Changing a nanobody against an anti-sigma factor antagonist

The starting design is a nanobody of 125 residues, modelled against a largely helical face of an anti-sigma factor antagonist from Alphaproteobacteria. Every structure and outcome here is a computed prediction, and none comes from a laboratory measurement.

The target sequence is: MEYSLIDENDVKRVAFYGNIKASSRQKILEISKAMATSDKKEWVLDVHEFDYIDSSGLGMLIELHEEASSKGITLTITGAKPMVRRMFDLSKFDRLFKIVE

The starting nanobody is: EVQLLESGGGEVQPGGSLRLSCAASGFTLSDYIMSWYRQAPGKQREWVSTIYPDGSTRYAESVKGRFTISRDNAKNTLYLQMSSLRAEDTAVYYCAKYAPYYDEEFGIDLLEVYWGQGTLVTVKP

In silico complex, binder last:
């Protein structure tokens, strides 16, 4: 998985390219470090390229939530395909993230 | 059936202390990642602290040094010891269980988060 950090007015967007997997951990740590130094309090996780997500990916998104929460950052998930949205719903991620289309 | 039942919330003065409990049933608490979260009115649920099966712990920066997560495996109970409480700590506090499960339909490992009902902590101004 690769990613881009995109500034959109008062929002930082993380555009993910490809599926999040266990091998993505270093990239997730880079994103976490970027949260620690950002002045933006609204971040969007754009997951439109995810075809699936497993427990490793879900765990890494939880780690991003933990970092964001510690810095007063609100995370929103956008672009989930129906299968990925179902996996978020089964995991009850709406308690941790705002999930939009 | 997995159940999480929080208790110990109440009203305290600034600088006060409180111990929250989360009684777990239907699973062995020490086998799972367990967390405390809190939610103030009109805000998103906020991570507070996590304890891992190996006993290691993590804390949100806003509570580090003031809160201690722990567990009693014989009682299957998770604790949050809160001290030096501030008005900003006013919230409903939830315990959470992170439960891996195998989805047979798709042949993949998923993660489910189980939540308790919450217990209210009010720190007077």
């Amino acid at each position: 998985m690769e990613y881009s950090l995109i500034d959109e007015n008062d929002v930082k967007r993380v555009a993910f390219y490809g599926n999040i997997k266990a091998s993505s951990r270093q990239k997730i740590l880079e994103i976490s470090k970027a949260m620690a130094t950002s002045d933006k309090k609204e971040w969007v996780l754009d997951v439109h390229e995810f075809d699936y997500i497993d427990s490793s990916g879900l765990g890494m998104l939880i780690e991003l939530h933990e970092e964001a929460s510690s810095k007063g950052i609100t995370l929103t998930i956008t672009g989930a395909k129906p299968m990925v949205r179902r996996m978020f719903d089964l995991s009850k991620f709406d308690r941790l993230f705002k999930i939009v289309e | 059936e997995v159940q999480l039942l929080e208790s110990g919330g109440g009203e305290v003065q600034p600088g006060g202390s409180l111990r929250l409990s989360c009684a777990a049933s239907g699973f062995t608490l020490s086998d799972y990642i367990m967390s405390w979260y809190r939610q103030a009115p009109g805000k998103q649920r906020e991570w507070v602290s996590t304890i891992y099966p190996d006993g290691s712990t993590r804390y949100a920066e806003s509570v580090k040094g003031r809160f201690t997560i722990s567990r009693d495996n014989a009682k299957n109970t998770l604790y949050l010891q809160m001290s030096s409480l501030r008005a900003e700590d006013t919230a409903v506090y939830y315990c959470a269980k992170y439960a891996p499960y195998y989805d047979e339909e798709f042949g993949i490992d998923l993660l489910e988060v189980y939540w308790g009902q919450g217990t209210l902590v009010t720190v007077k101004p």

Numbering runs sequentially along each chain, with no antibody scheme. The nanobody's third binding loop, CDR3, lays Y98, F106, L110 and L111 against a hydrophobic patch that includes target L58, I62, M83 and M87. The framework joins in, with Y37 and W115 on target L96 and W47 on target E66. Salt bridges link binder R58 to target E66 and binder E105 to target R86. Each round alters the best design so far and is compared with it.

Round 1 changes I to Q at position 108, in CDR3, and predicted binding falls below that of the starting design. The isoleucine only grazes target I53 and M87, yet the glutamine variant cannot be placed reliably on the target. A polar amide may suit this hydrophobic edge poorly. I108 stays.

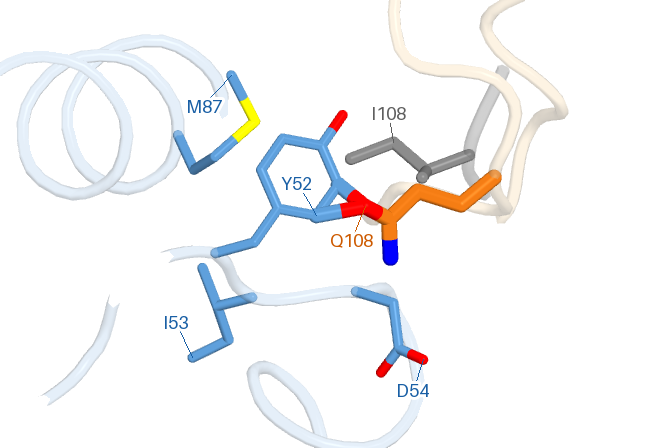
I to Q at position 108, with the old side chain in gray, the new one in orange, and target Y52, I53, D54 and M87 in blue. Throughout, dashed lines are the polar contacts of just the one model drawn; only those that persist from model to model count as bonds in the text.

Round 2 changes L to F at position 110, also in CDR3, and the computed affinity declines. The leucine rests against target M87, while the phenylalanine variant has no dependable pose. Both residues are hydrophobic, so the trouble may be the size and rigidity of the ring. The change is dropped.

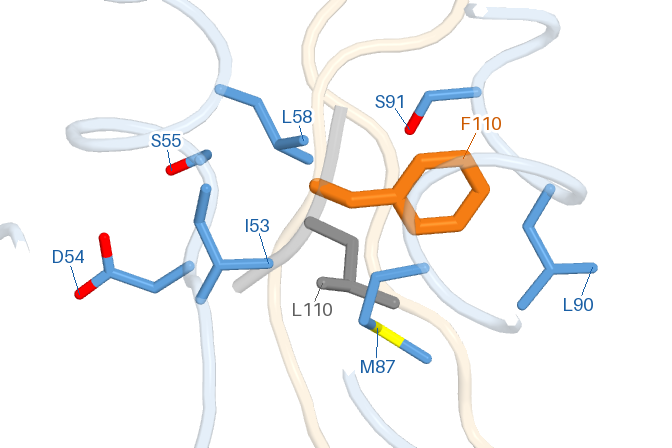
L to F at position 110, with target L58, M87, L90 and S91.

With F to N at position 106, the round 3 binder is expected to bind less avidly than the starting design. This CDR3 ring lies on target M83 and R86, and with asparagine no clear binding arrangement emerges. A small amide probably cannot replace a broad surface against methionine and the long arginine side chain. F106 stays.

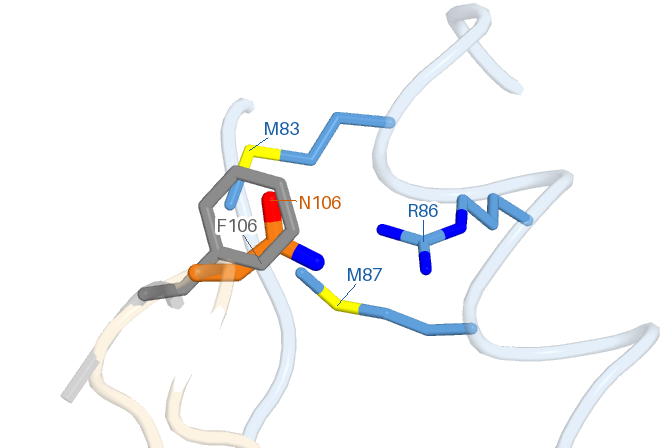
F to N at position 106, with target M83, R86 and M87.

Round 4 changes L to S at position 111, in CDR3, and the predicted outlook for binding is negative. The leucine touches target S55 and L58 and makes a hydrogen bond involving backbone with target S91. The serine variant has no trustworthy placement, perhaps because too little nonpolar surface remains. L111 stays.

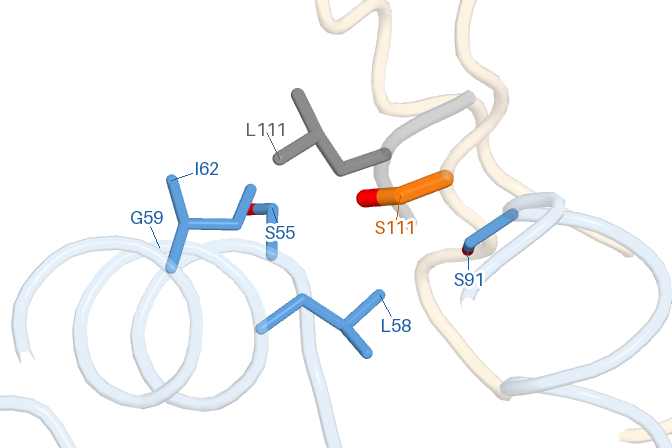
L to S at position 111, with target S55, L58, I62 and S91.

Round 5 combines T to Y at position 50, in CDR2, with L to H at position 111, and the modelled interface is plausibly less stable. T50 only brushes target E66, whereas L111 covers target S55 and L58. The variant's pose is uncertain. Losing the leucine would fit round 4, but the bulky tyrosine may contribute too. Neither change is kept.

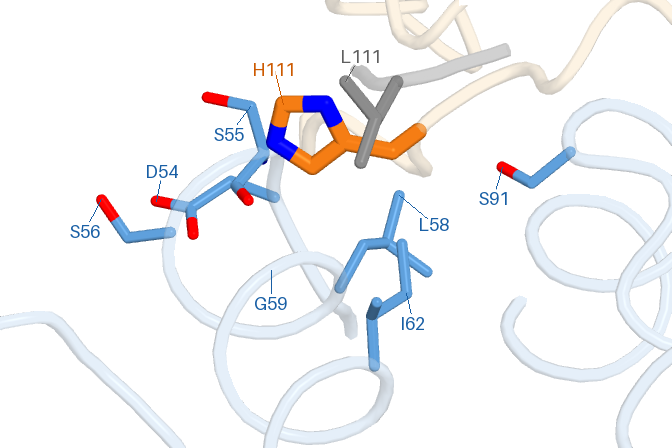
L to H at position 111, laid onto the earlier pose, with target S55, L58, I62 and S91.

Following L to M at position 110 in round 6, the complex shows greatly improved predicted binding. Methionine lies against target M87 as leucine does, and a new backbone-to-backbone hydrogen bond joins binder V113 to target S91. An unbranched, flexible side chain may let the loop settle in a way that neither leucine nor phenylalanine allows. This becomes the best design so far.

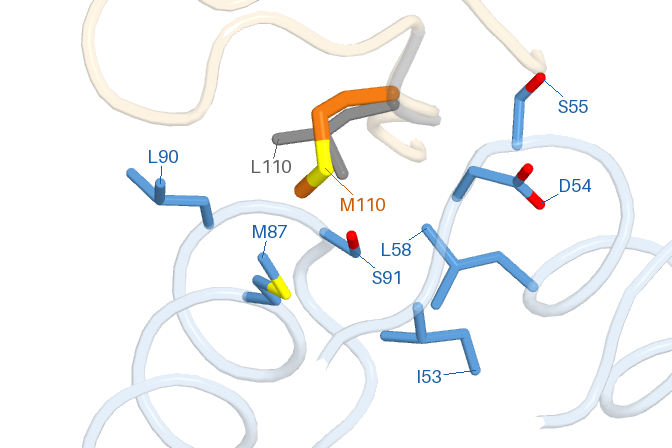
L to M at position 110, with target L58, M87, L90 and S91.

Round 7 changes Y to N at position 98, in CDR3, and the prediction places it far below the best design so far. The tyrosine leans on target I62, and the asparagine variant finds no convincing pose. The shorter, polar side chain probably cannot cover that hydrophobic helix residue. Y98 stays.

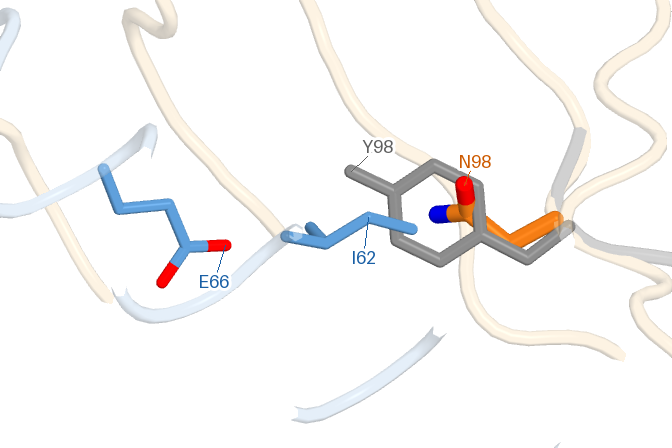
Y to N at position 98, laid onto the earlier pose, with target I62 and E66.

Round 8 changes I to S at position 108, and the computed affinity declines sharply. In the current design the isoleucine sits against target D54, while the serine variant cannot be positioned with confidence. Together with the glutamine result, this suggests that nonpolar bulk matters here, even beside an acidic residue. I108 stays.

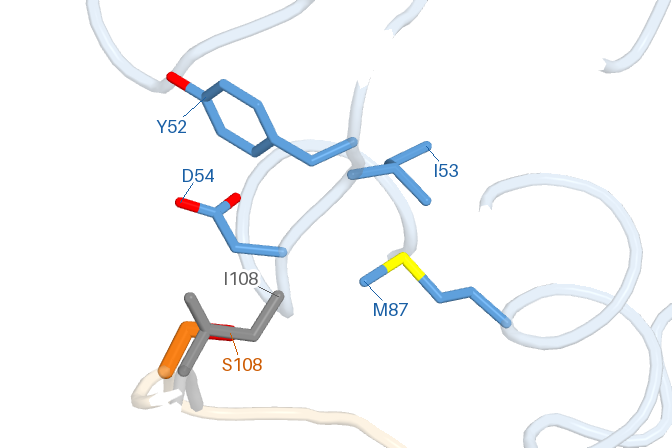
I to S at position 108, with target Y52, I53, D54 and M87.

With D to W at position 109, in CDR3, the round 9 binder is expected to bind about as avidly as the best design so far. Both residues make the same backbone-to-backbone hydrogen bond with target S55. That bond uses no side-chain atoms, which may explain why so different a residue is tolerated. With no clear gain, D109 stays.

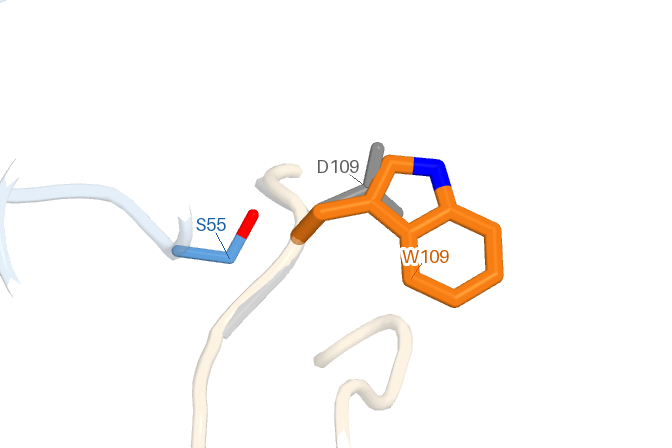
D to W at position 109, with target S55.

Round 10 changes P to E at position 100, in CDR3, and the predicted outlook for binding is positive. Proline has no lasting contact with the target, whereas glutamate reaches target S55. Elsewhere, binder F106 gains contact with target L90, and binder I108 with target M87. The benefit may come from the new side chain, from freeing the loop of proline's constraint, or from both. E100 joins M110 in the best design so far.

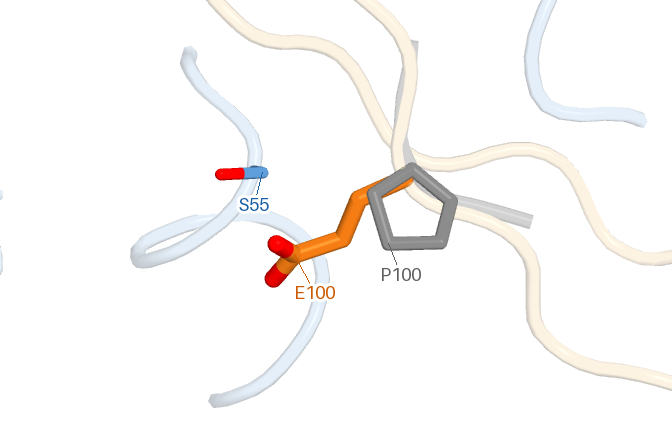
P to E at position 100, with target S55.

Round 11 pairs E to N at position 100 with E to W at position 105, both in CDR3, and the modelled interface is plausibly far less stable. Beforehand, E100 touches target S55 and E105 forms a salt bridge with target R86. Afterwards there is no reliable pose. Tryptophan cannot supply that charge pairing, though the effects of the two changes cannot be separated. Both glutamates stay.

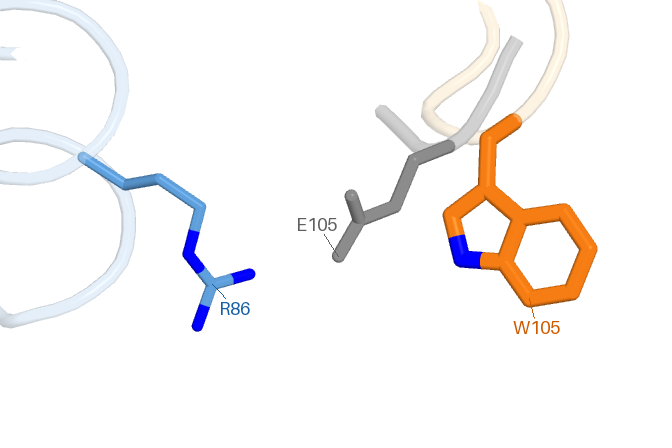
E to W at position 105, with target R86.

Following I to T at position 33, in CDR1, and V to I at position 113, in CDR3, the round 12 complex shows improved predicted binding. Position 33 has no persistent target contact with either residue. I113 keeps valine's backbone hydrogen bond with target S91 and adds contact with target F93 and L96. Its extra carbon reaching these hydrophobic residues is a plausible explanation, but neither change is tested alone. Both are carried forward.

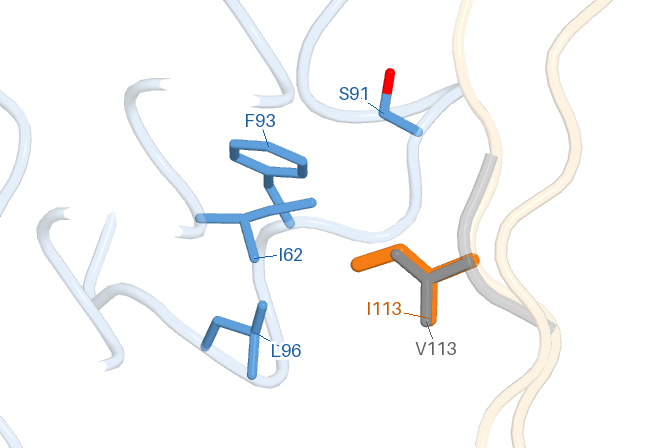
V to I at position 113, with target I62, S91, F93 and L96.

Round 13 changes F to G at position 106 and E to D at position 112, both in CDR3, and predicted binding lands far below the best design so far. By now F106 spans target M83, R86, M87 and L90, and E112 forms a salt bridge with target K92. The variant has no clear placement. Glycine removes the ring entirely and aspartate shortens the reach of the charge, so either could be costly. Both are dropped.

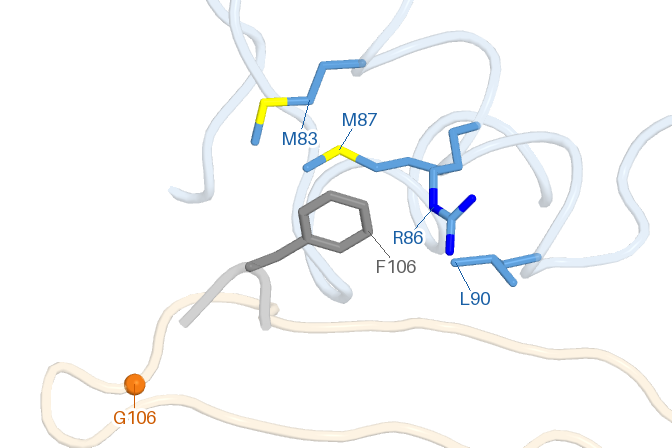
F to G at position 106, laid onto the earlier pose, with target M83, R86, M87 and L90.

Round 14 changes L to P at position 111, and the computed affinity drops steeply. The binder adopts a different pose. Proline still touches target S55 and L58 and adds target D54 and M87, but its contacts no longer include the hydrogen bond with target S91. Proline restricts the backbone and lacks an amide hydrogen, so it may reshape the loop at a cost the new contacts do not repay. L111 stays.

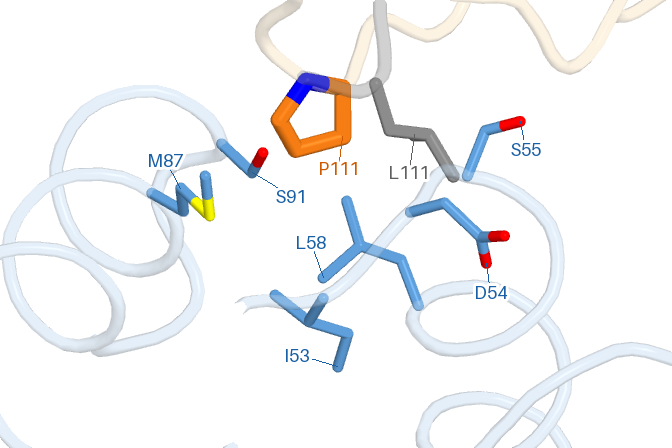
L to P at position 111, with the old binder laid onto the new pose, beside target D54, S55, L58, M87 and S91.

With M to W at position 110 and I to E at position 113, the round 15 binder is expected to bind far less avidly. M110 rests on target M87 and I113 on target F93 and L96, and the variant yields no dependable pose. Tryptophan may crowd its site, while glutamate would bring a charge to a hydrophobic surface. Neither is kept.

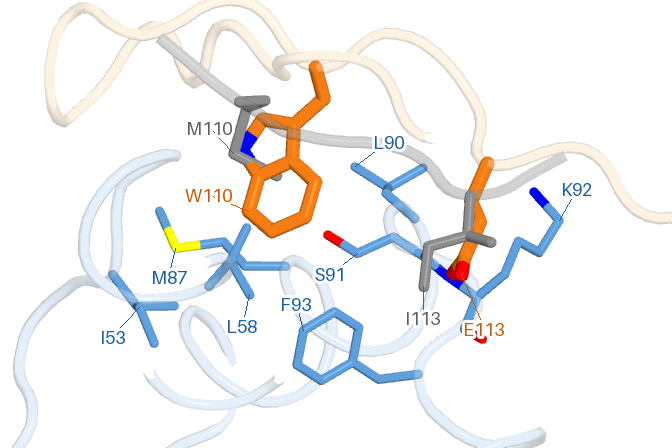
M to W at position 110 and I to E at position 113, laid onto the earlier pose, with target L58, M87, S91 and F93.

Round 16 changes F to L at position 106 and I to P at position 108, and the predicted outlook for binding is strongly negative. F106 covers the target helix from M83 to L90, and I108 touches target D54 and M87. The variant's placement is unresolved, so new contacts offer no explanation. Both replacements are nonpolar, which suggests that shape or backbone geometry matters at one site or both. The pair is dropped.

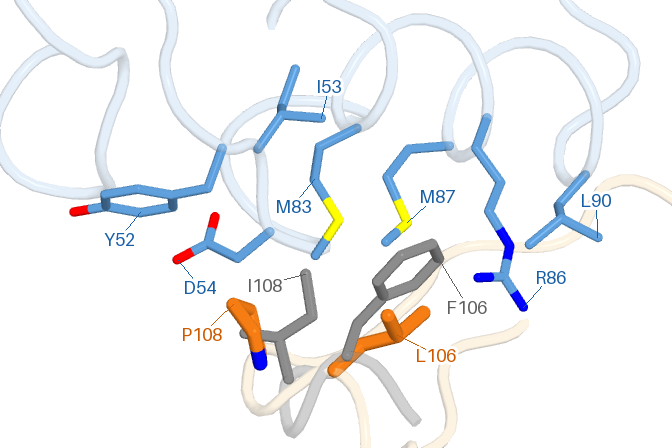
F to L at position 106 and I to P at position 108, with target D54, M83, R86, M87 and L90.

Round 17 combines R to N at position 58, in CDR2, with I to S at position 108, and the modelled interface is plausibly much less stable. Asparagine loses the salt bridge with target E66. Serine only skims target I53 and M87, where isoleucine sits against target D54 and M87. Framework contacts also disappear, between binder Y37 and target H65 and between binder E46 and target S69. Serine alone is already damaging in round 8, so the cost of losing the arginine remains unclear. Neither change is kept.

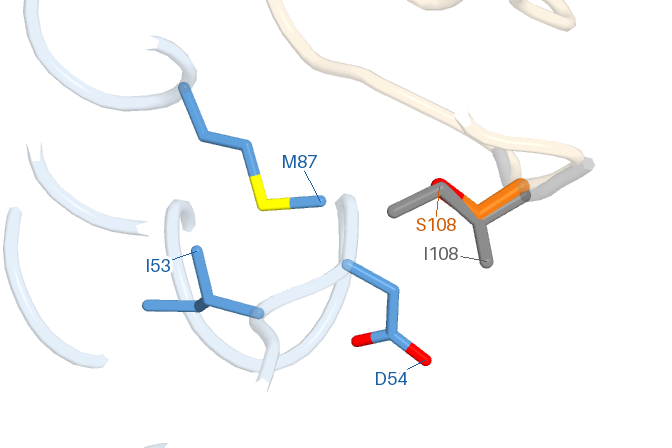
I to S at position 108, with target I53, D54 and M87.

Following M to W at position 110 and I to S at position 113 in round 18, the complex shows severely impaired predicted binding. The original residues meet target M87, F93 and L96, and the variant cannot be placed with any certainty. Serine is probably too small and polar to stand in for isoleucine, but tryptophan, shared with round 15, could account for both results. Both changes are dropped.

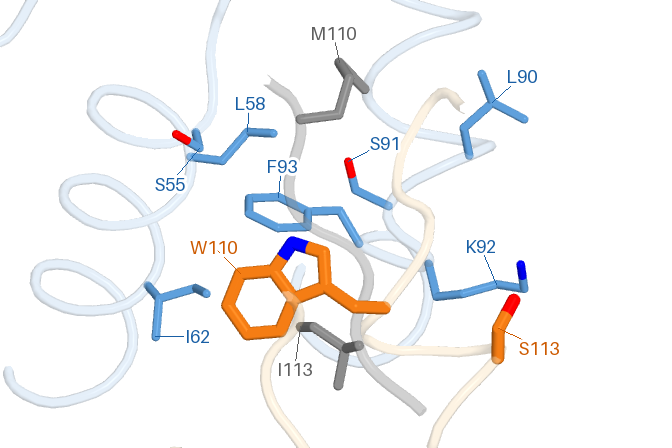
M to W at position 110 and I to S at position 113, laid onto the earlier pose, with target L58, I62, L90, S91 and F93.

The best design overall comes from round 12 and is predicted to bind far better than the start, with a confidently modelled interface. It carries I to T at position 33, P to E at position 100, L to M at position 110 and V to I at position 113.

Its sequence is: EVQLLESGGGEVQPGGSLRLSCAASGFTLSDYTMSWYRQAPGKQREWVSTIYPDGSTRYAESVKGRFTISRDNAKNTLYLQMSSLRAEDTAVYYCAKYAEYYDEEFGIDMLEIYWGQGTLVTVKP

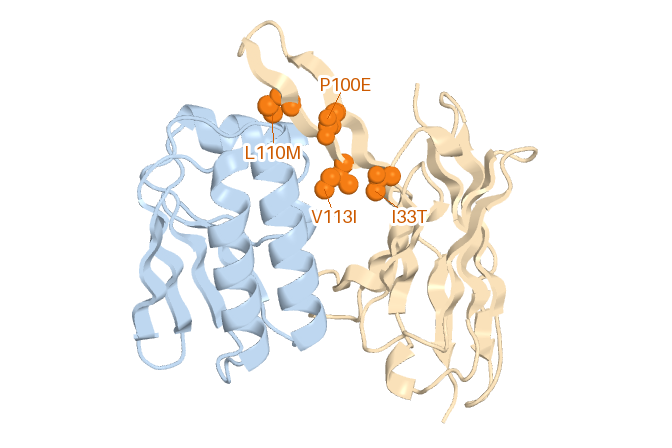
The whole final complex, with the target in pale blue, the binder in pale orange, and side chains that differ from the start as orange spheres.

Against this target, the predictions favor a CDR3 that fits well-shaped hydrophobic side chains onto the helices. They prefer aromatic rings at binder position 98, against target I62, and position 106, across target M83 to L90. They also prefer isoleucine at 108 and flexible methionine at 110 near target M87, and leucine at 111 on target L58. Glutamate at 100 does better than proline, and isoleucine at 113, introduced together with threonine at 33, extends the contact to target F93 and L96.

Around this core, the favored design keeps backbone hydrogen bonds with target S55 and S91, and position 109 holds its bond even as tryptophan. Binder R58, E105 and E112 pair with target E66, R86 and K92 respectively, though none of these charges is tested alone. Framework Y37, W47 and W115 add aromatic contacts whose importance is untested. The predictions argue against polar replacements at 98, 106, 108 and 111, aromatic bulk at 110, and proline at 111. Less certainly, because the evidence comes only from paired changes, they also disfavor polar or charged residues at 113.